# Designing a nanobody against a DUF2849 protein

The target is a DUF2849 domain-containing protein from a Rhodospirillaceae bacterium.

Target sequence: MSIRTSRIPAENTAQAITANRLSDGSVIYLTAKDNWSERIEDCQSAPDPQAAKVLLHQAQRHAANGHVVGPYLFKIEHENGTPVALGRREIIRTRGPSVGTDLKRPI

Starting nanobody, numbered sequentially along its chain: QVQLQESGGGLVQAGGSLRLSCAASGTIFKIRNMGWYRQAPGKERELVASIYSDGSIQYADSVKGRFTISRDNAKNTVYLQMNSLKPEDTAVYYCAVLTPRRGYPRSVNVYWGQGTQVTVSS

This is the structural model for those sequences.
Amino acid sequence: MSIRTSRIPAENTAQAITANRLSDGSVIYLTAKDNWSERIEDCQSAPDPQAAKVLLHQAQRHAANGHVVGPYLFKIEHENGTPVALGRREIIRTRGPSVGTDLKRPI
Amino acid sequence: QVQLQESGGGLVQAGGSLRLSCAASGTIFKIRNMGWYRQAPGKERELVASIYSDGSIQYADSVKGRFTISRDNAKNTVYLQMNSLKPEDTAVYYCAVLTPRRGYPRSVNVYWGQGTQVTVSS
């Protein structure tokens, strides 16, 4: 589980939605166009908790329609205006196969 | 490879009950998610119910309170108890099983059963 760091400023930190595509199991991200991309750069950013709740409800409708599975919120920051994942697990998820730097696997 | 065998479908009158089973076999290391989906003629396939490895469950709104998903981890089997069946529940029901994909963290392999017909008559 992550380290609790509630005191860290979140000036460039926001949240986004990731899931797996049901048709092929790929890692995907919810976009501002209410569709999904395999590129994290295309994700819609939720800058505050209320926006994050809206995104999660939006993603849950996609799961209910059988298009995606397991949508959840993850933290991002913007690097030169581009969203990048926070945390090793989400960074690894965006890059495909790891070589010797893996986080603990959830199952 | 993972093989799925669905069973328990059939014809039932409205208000009746059916229990679907889906047994996963073959080379199974871990199961992340098991679920039931259905497809009625002329419609897209939709989620009915799914259960994740942590035990959390999602139901379609149209089946909440009437359907119950459960899992027997020892048998790698997922069940769907369907009560108070309605004609609109008529569809082919598919089992899906998601497993971790080796070398692609958080990506999954998706396996589908062949489907079992459920027909609910008035």
């Amino acid at each position: 589980m992550s380290i609790r760091t509630s005191r860290i400023p979140a000036e460039n930190t926001a949240q986004a939605i990731t899931a797996n595509r049901l048709s092929d199991g790929s890692v995907i991200y919810l976009t501002a166009k209410d569709n999904w991309s395999e590129r994290i750069e295309d994700c819609q950013s939720a800058p505050d908790p209320q926006a994050a709740k809206v995104l999660l409800h939006q993603a849950q409708r996609h799961a209910a329609n059988g298009h995606v599975v397991g949508p959840y919120l993850f933290k991002i920051e913007h690097e030169n205006g581009t969203p990048v994942a926070l945390g090793r697990r989400e960074i690894i998820r965006t890059r495909g196969p790891s070589v010797g730097t893996d986080l603990k696997r959830p199952i | 490879q993972v093989q799925l065998q669905e069973s328990g479908g059939g014809l039932v009158q409205a208000g009746g009950s059916l229990r679907l089973s889906c047994a996963a076999s073959g080379t199974i290391f871990k199961i992340r998610n098991m679920g039931w989906y259905r497809q009625a003629p002329g419609k897209e396939r939709e989620l009915v119910a799914s259960i994740y490895s942590d035990g959390s469950i999602q139901y379609a709104d149209s089946v909440k309170g009437r359907f119950t998903i459960s899992r027997d981890n020892a048998k790698n089997t997922v069940y769907l108890q369907m009560n108070s069946l309605k004609p609109e529940d008529t569809a082919v029901y598919y089992c899906a099983v998601l497993t971790p994909r080796r070398g692609y963290p958080r990506s999954v392999n998706v396996y589908w059963g062949q489907g079992t017909q459920v027909t609910v008559s008035s």

Every structure and binding outcome here comes from computation, and none is measured.

## The CDR3 loop

Candidate 1. In which direction does G103N, in the binder's CDR3, push predicted binding?

Result: Downward. Glycine only grazes target P97, and asparagine finds no lasting contact. The loop may need glycine's backbone freedom, though the contacts alone do not explain the loss. The starting design remains the incumbent.

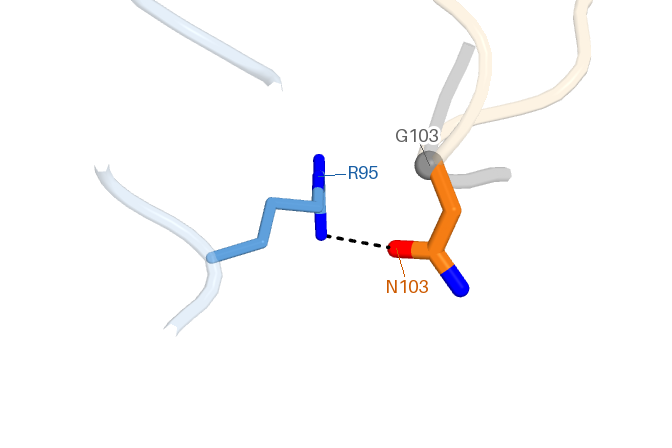
G103N near target R95, with the old residue in gray, the new one in orange and the target's in blue. Each close-up shows one of several predicted models, with close polar atoms joined by dashes; a bond that most other predictions lack is treated as absent in the text.

Candidate 2. How is modelled binding affected by V110F, further along CDR3?

Result: Very negatively. Valine rests against target loop residue L22, whereas the phenylalanine version cannot be placed reliably on the target. Both side chains are hydrophobic, so the ring's bulk is the likely problem.

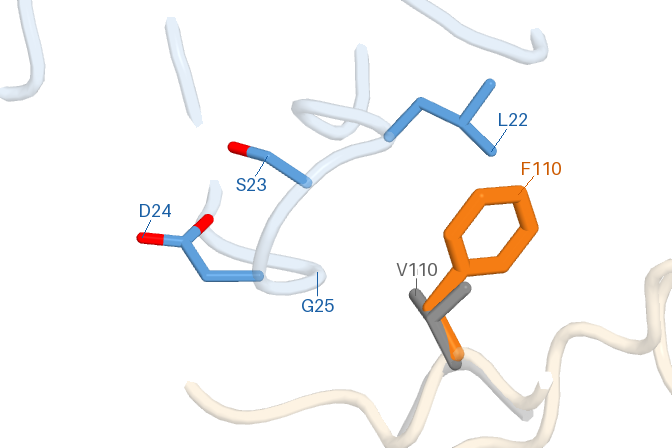
V110F overlaid on the earlier pose, with target L22, S23, D24 and G25.

Candidate 3. What is the expected effect of Y104A in CDR3?

Result: It is expected to enhance binding. Tyrosine lies against target P97, while alanine only brushes it, and the binder shifts position. Removing the ring may let the loop settle better overall. Y104A is carried forward.

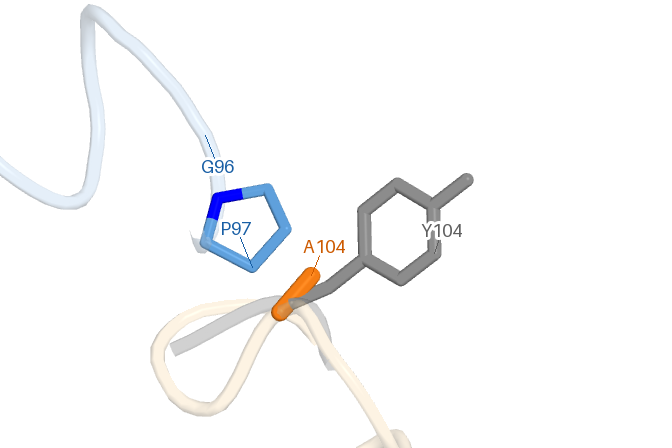
Y104A beside target G96 and P97.

Candidate 4. Would the CDR3 changes A104L and P105A, made together, be worth keeping?

Result: No, predicted binding declines. Leucine loses alanine's light touch on target P97. Binder P105 has no stable contact in the incumbent, and its replacement merely skims target V27 and S98. Added bulk or lost proline rigidity could be responsible, but the pair does not separate them.

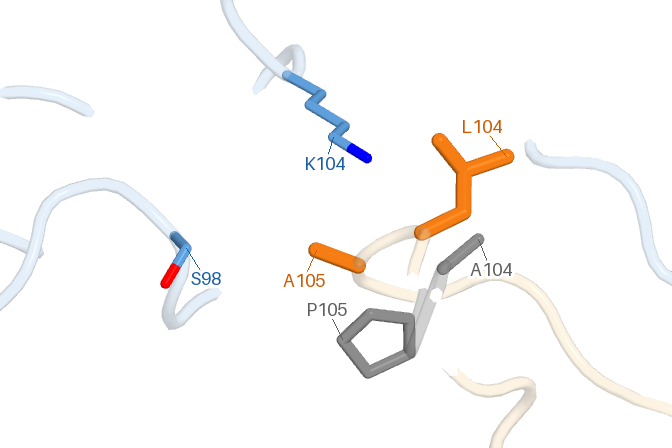
A104L and P105A with target S98 and K104.

## Around the target's V69 loop

Candidate 5. Is N33Y, in the binder's CDR1, deleterious to binding?

Result: No, it is predicted to be advantageous. Asparagine hardly reaches target V69, but tyrosine packs against it. A broad ring plausibly covers this hydrophobic side chain better than a short polar amide. N33Y joins Y104A in the incumbent.

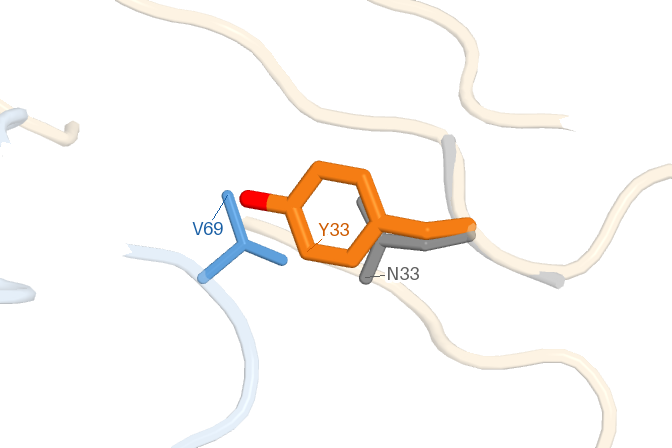
N33Y beside target V69.

Candidate 6. Which way does R32D in CDR1 move computed binding?

Result: Sharply downward. Binder R32 hydrogen-bonds to target N20 in the starting design but has no persistent contact in the incumbent. With aspartate, no dependable binding arrangement emerges. Lost contacts do not explain this, although the new negative charge might disturb the loop or its surroundings.

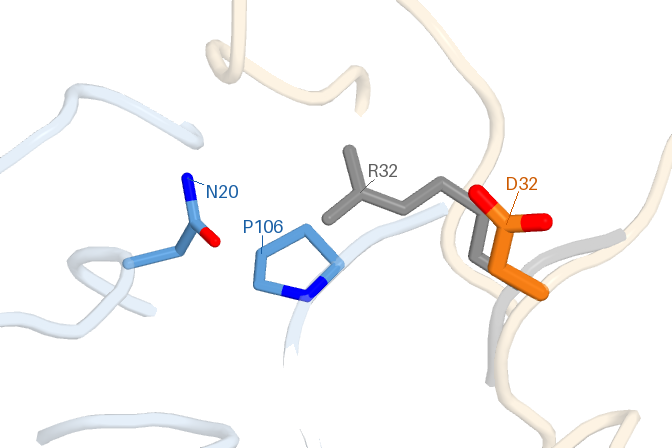
R32D overlaid on the earlier pose, with target N20 and P106.

Candidate 7. How does predicted binding respond to L98A in CDR3?

Result: Very negatively. Leucine presses against target V69, and with alanine the binder's placement becomes uncertain. A methyl group is probably too short to maintain this hydrophobic contact.

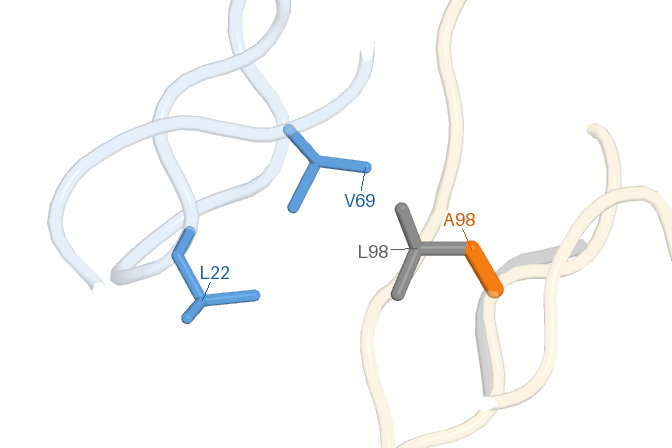
L98A overlaid on the earlier pose, with target L22 and V69.

Candidate 8. What effect is Y33F in CDR1 expected to have on binding?

Result: Essentially none. Both rings sit against target V69, suggesting that the ring supplies the benefit and the hydroxyl adds little. The incumbent keeps Y33.

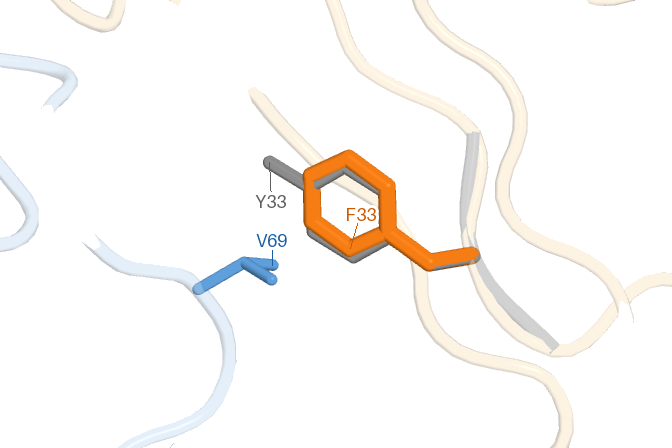
Y33F beside target V69.

Candidate 9. If Y52V were adopted in CDR2, would it be worth keeping?

Result: No, modelled binding declines. Tyrosine lies over target G70 and hydrogen-bonds to its backbone, while valine holds neither contact. Glycine leaves its backbone exposed to a flat ring, and valine is probably too short to reach it.

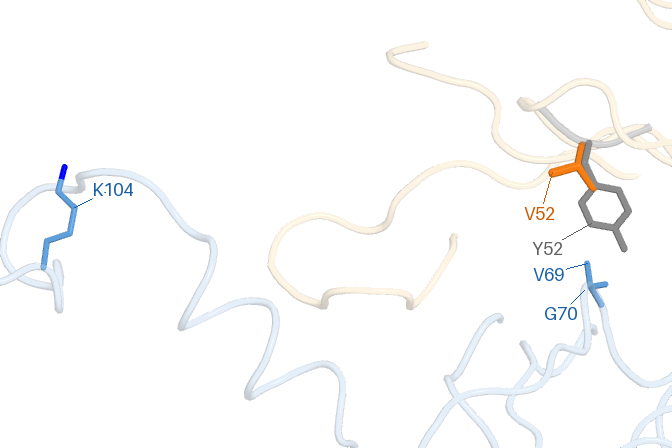
Y52V with target V69, G70 and K104.

Candidate 10. Is R32A in CDR1 deleterious to binding?

Result: No, it is predicted to be neutral. The binder shifts, and alanine lightly touches target P97 where arginine has no steady partner. This suggests that the R32D penalty comes from introducing aspartate rather than losing arginine. The incumbent keeps R32.

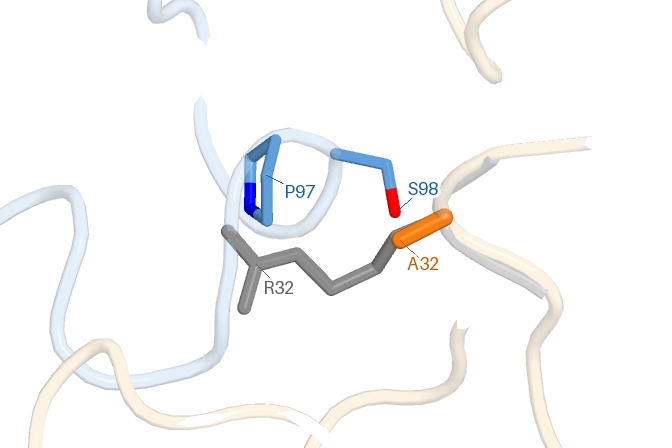
R32A with target P97 and S98.

Candidate 11. In which direction does S53A in CDR2 push predicted binding?

Result: Nowhere; it stays about level. The pose moves, but neither residue keeps contact with the target, so the serine hydroxyl appears dispensable. The change is not carried forward.

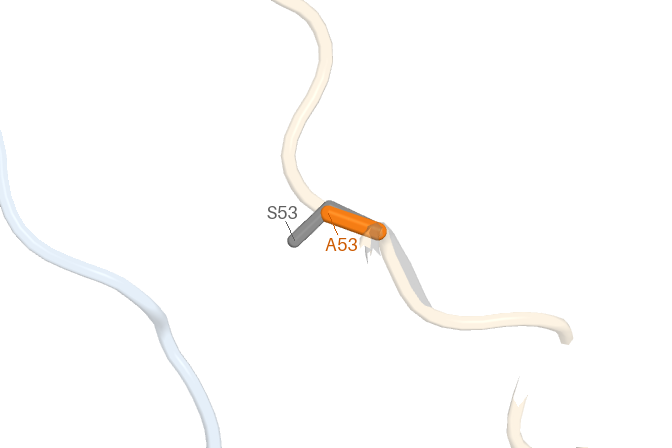
S53A, with no target residue near enough to be drawn.

Candidate 12. How is computed binding affected by Y52M in CDR2?

Result: Negatively. Methionine still packs against target G70 but lacks tyrosine's hydrogen bond to that backbone. Either the missing bond or the exchange of a rigid ring for a flexible chain could account for the decline.

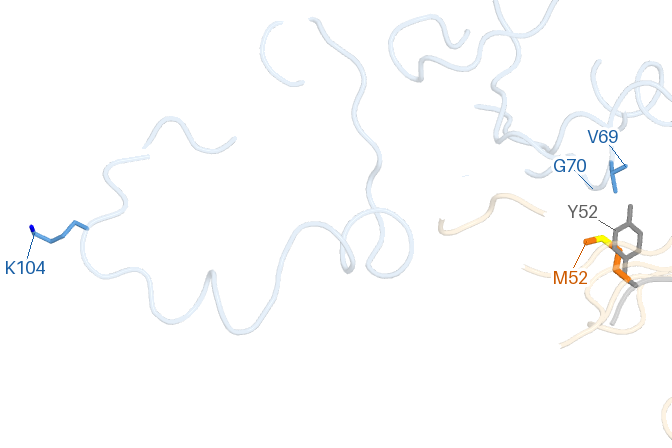
Y52M with target V69, G70 and K104.

## The target's strands and nearby loops

Candidate 13. What is the expected effect of S107N in the binder's CDR3?

Result: It is expected to diminish binding greatly. Serine grazes target N20, G25, S26 and V27. In a shifted pose, asparagine makes similarly faint contact with target N20, G25, V27, R93 and G96, while binder R106 gains packing against target R89 and a backbone hydrogen bond to target R93. These contacts do not readily explain the drop, though crowding arginines together or enclosing an unpaired amide could be costly.

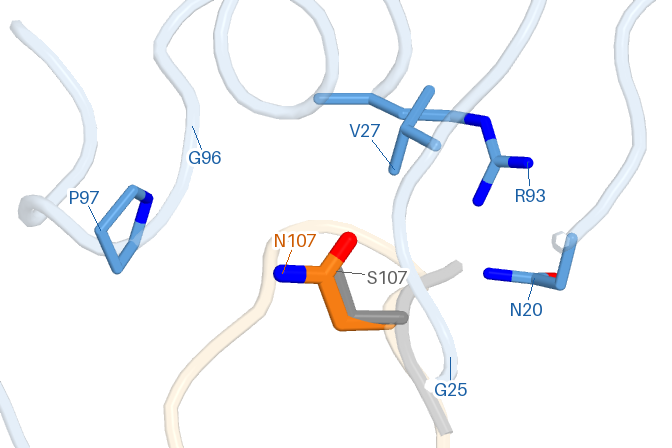
S107N among target N20, G25, V27, R93, G96 and P97.

Candidate 14. Would Y52F in CDR2 be worth keeping for binding purposes?

Result: Not especially; predicted binding barely changes. Phenylalanine gives up the hydrogen bond to target G70 but packs against both V69 and G70, and binder P105 gains contact with target I92. Alongside the valine and methionine results, this points to the aromatic ring as the important feature. The incumbent keeps Y52.

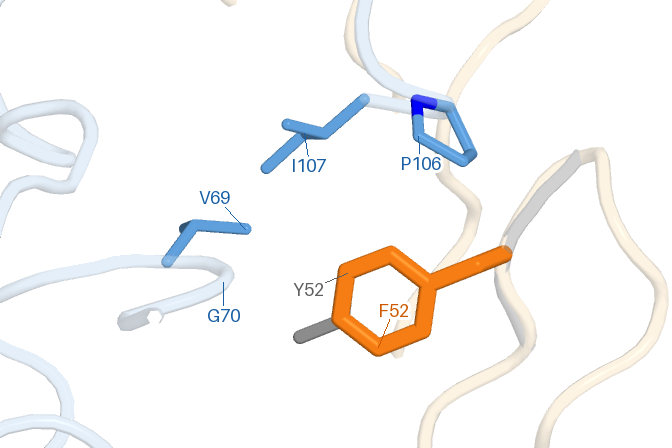
Y52F with target V69, G70, P106 and I107.

Candidate 15. Is the CDR3 pair R106G and S107Y deleterious to binding?

Result: No, it is predicted to be advantageous. Binder position 106 loses arginine's hydrogen bond to target Y72, keeps its backbone bond to target N20 and adds one to R93 in a target helix. Tyrosine replaces serine's glancing contacts with packing against target S26, V27, G96 and P97. The pose shifts, and binder P105 settles against target I92.

The ring may fill the space between the target's strand and loop, while glycine may ease the backbone and remove a positive charge near target arginines. Neither change is tested alone, so the credit belongs to the pair. Both enter the incumbent.

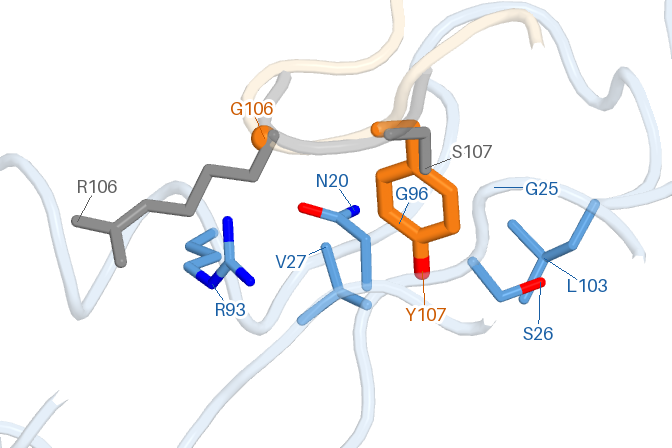
R106G and S107Y with target N20, G25, S26, V27, R93 and G96.

Candidate 16. Which way does Y33G in CDR1 push modelled binding?

Result: Downward. Glycine loses tyrosine's packing against target V69, and a new contact between binder L47 and target A63 evidently does not compensate. This again suggests that the site benefits from a ring.

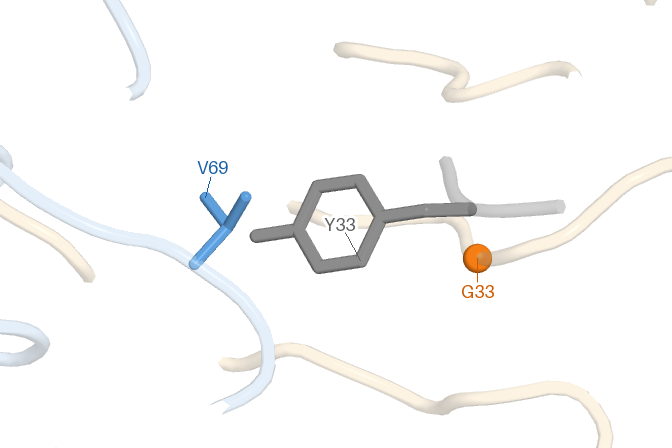
Y33G beside target V69.

Candidate 17. How is predicted binding affected by V108T in CDR3?

Result: Very negatively. Valine packs against target strand residues N20 and G25 and forms a backbone-to-backbone hydrogen bond with G25. Threonine keeps that bond and adds another to the same residue's backbone, but loses the packing. Since the two side chains are similar in shape, the site probably needs a nonpolar surface more than an extra hydrogen bond. The incumbent keeps V108.

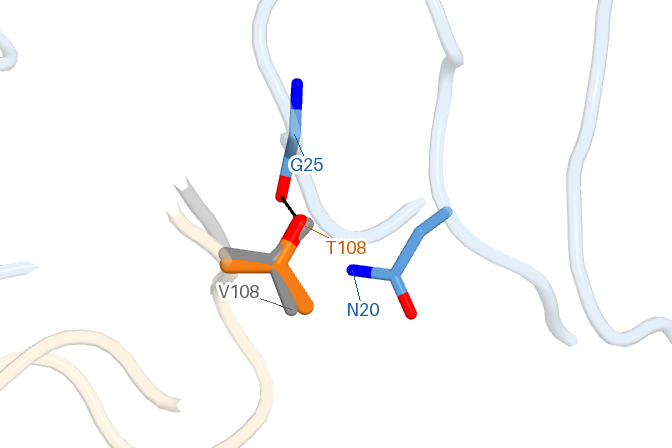
V108T beside target N20 and G25.

## The whole interface

The best design is candidate 15, which carries N33Y, Y104A, R106G and S107Y. It is predicted to bind far better than the starting nanobody, and its interface is modelled with confidence.

Final sequence: QVQLQESGGGLVQAGGSLRLSCAASGTIFKIRYMGWYRQAPGKERELVASIYSDGSIQYADSVKGRFTISRDNAKNTVYLQMNSLKPEDTAVYYCAVLTPRRGAPGYVNVYWGQGTQVTVSS

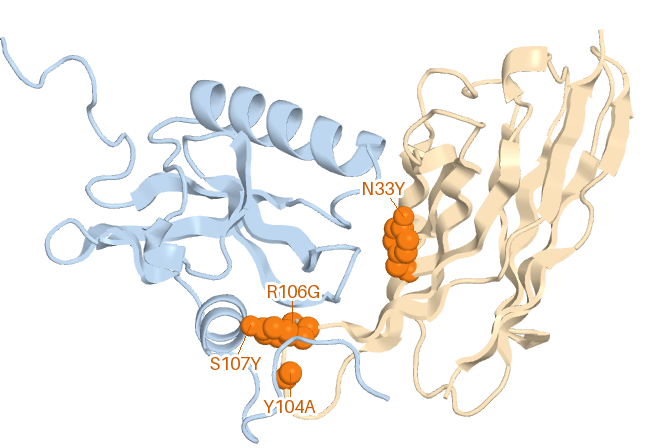
The final complex, with the target in pale blue, the binder in pale orange and the side chains that differ from the start as orange spheres.

Along the target's strands, the predictions favor a CDR3 that combines backbone hydrogen bonds with close packing. Binder G106 and V108 supply the bonds, to target N20, R93 and G25, and V108 also supplies a compact nonpolar side chain. Binder Y107, favored together with G106, spans target S26, V27, G96 and P97. Nearby, the favored binder residues are a flexible G103, a small A104 against target P97, and P105 against target I92.

At target V69 and G70, the predictions favor aromatic rings at binder positions 33 and 52, either tyrosine or phenylalanine, and leucine's reach at 98. Target L22 is covered by binder V110 and the framework residues Y37 and W112. Binder L47 and R101 add hydrogen bonds to the backbones of target A64 and D24, respectively, although R101 and the framework positions remain untested.

The binder changes to avoid most, by these predictions, are aspartate at 32, alanine at 98, asparagine at 107 beside R106, polar threonine at 108 and bulky phenylalanine at 110. Overall, they favor well-fitted packing over additional side-chain hydrogen bonds.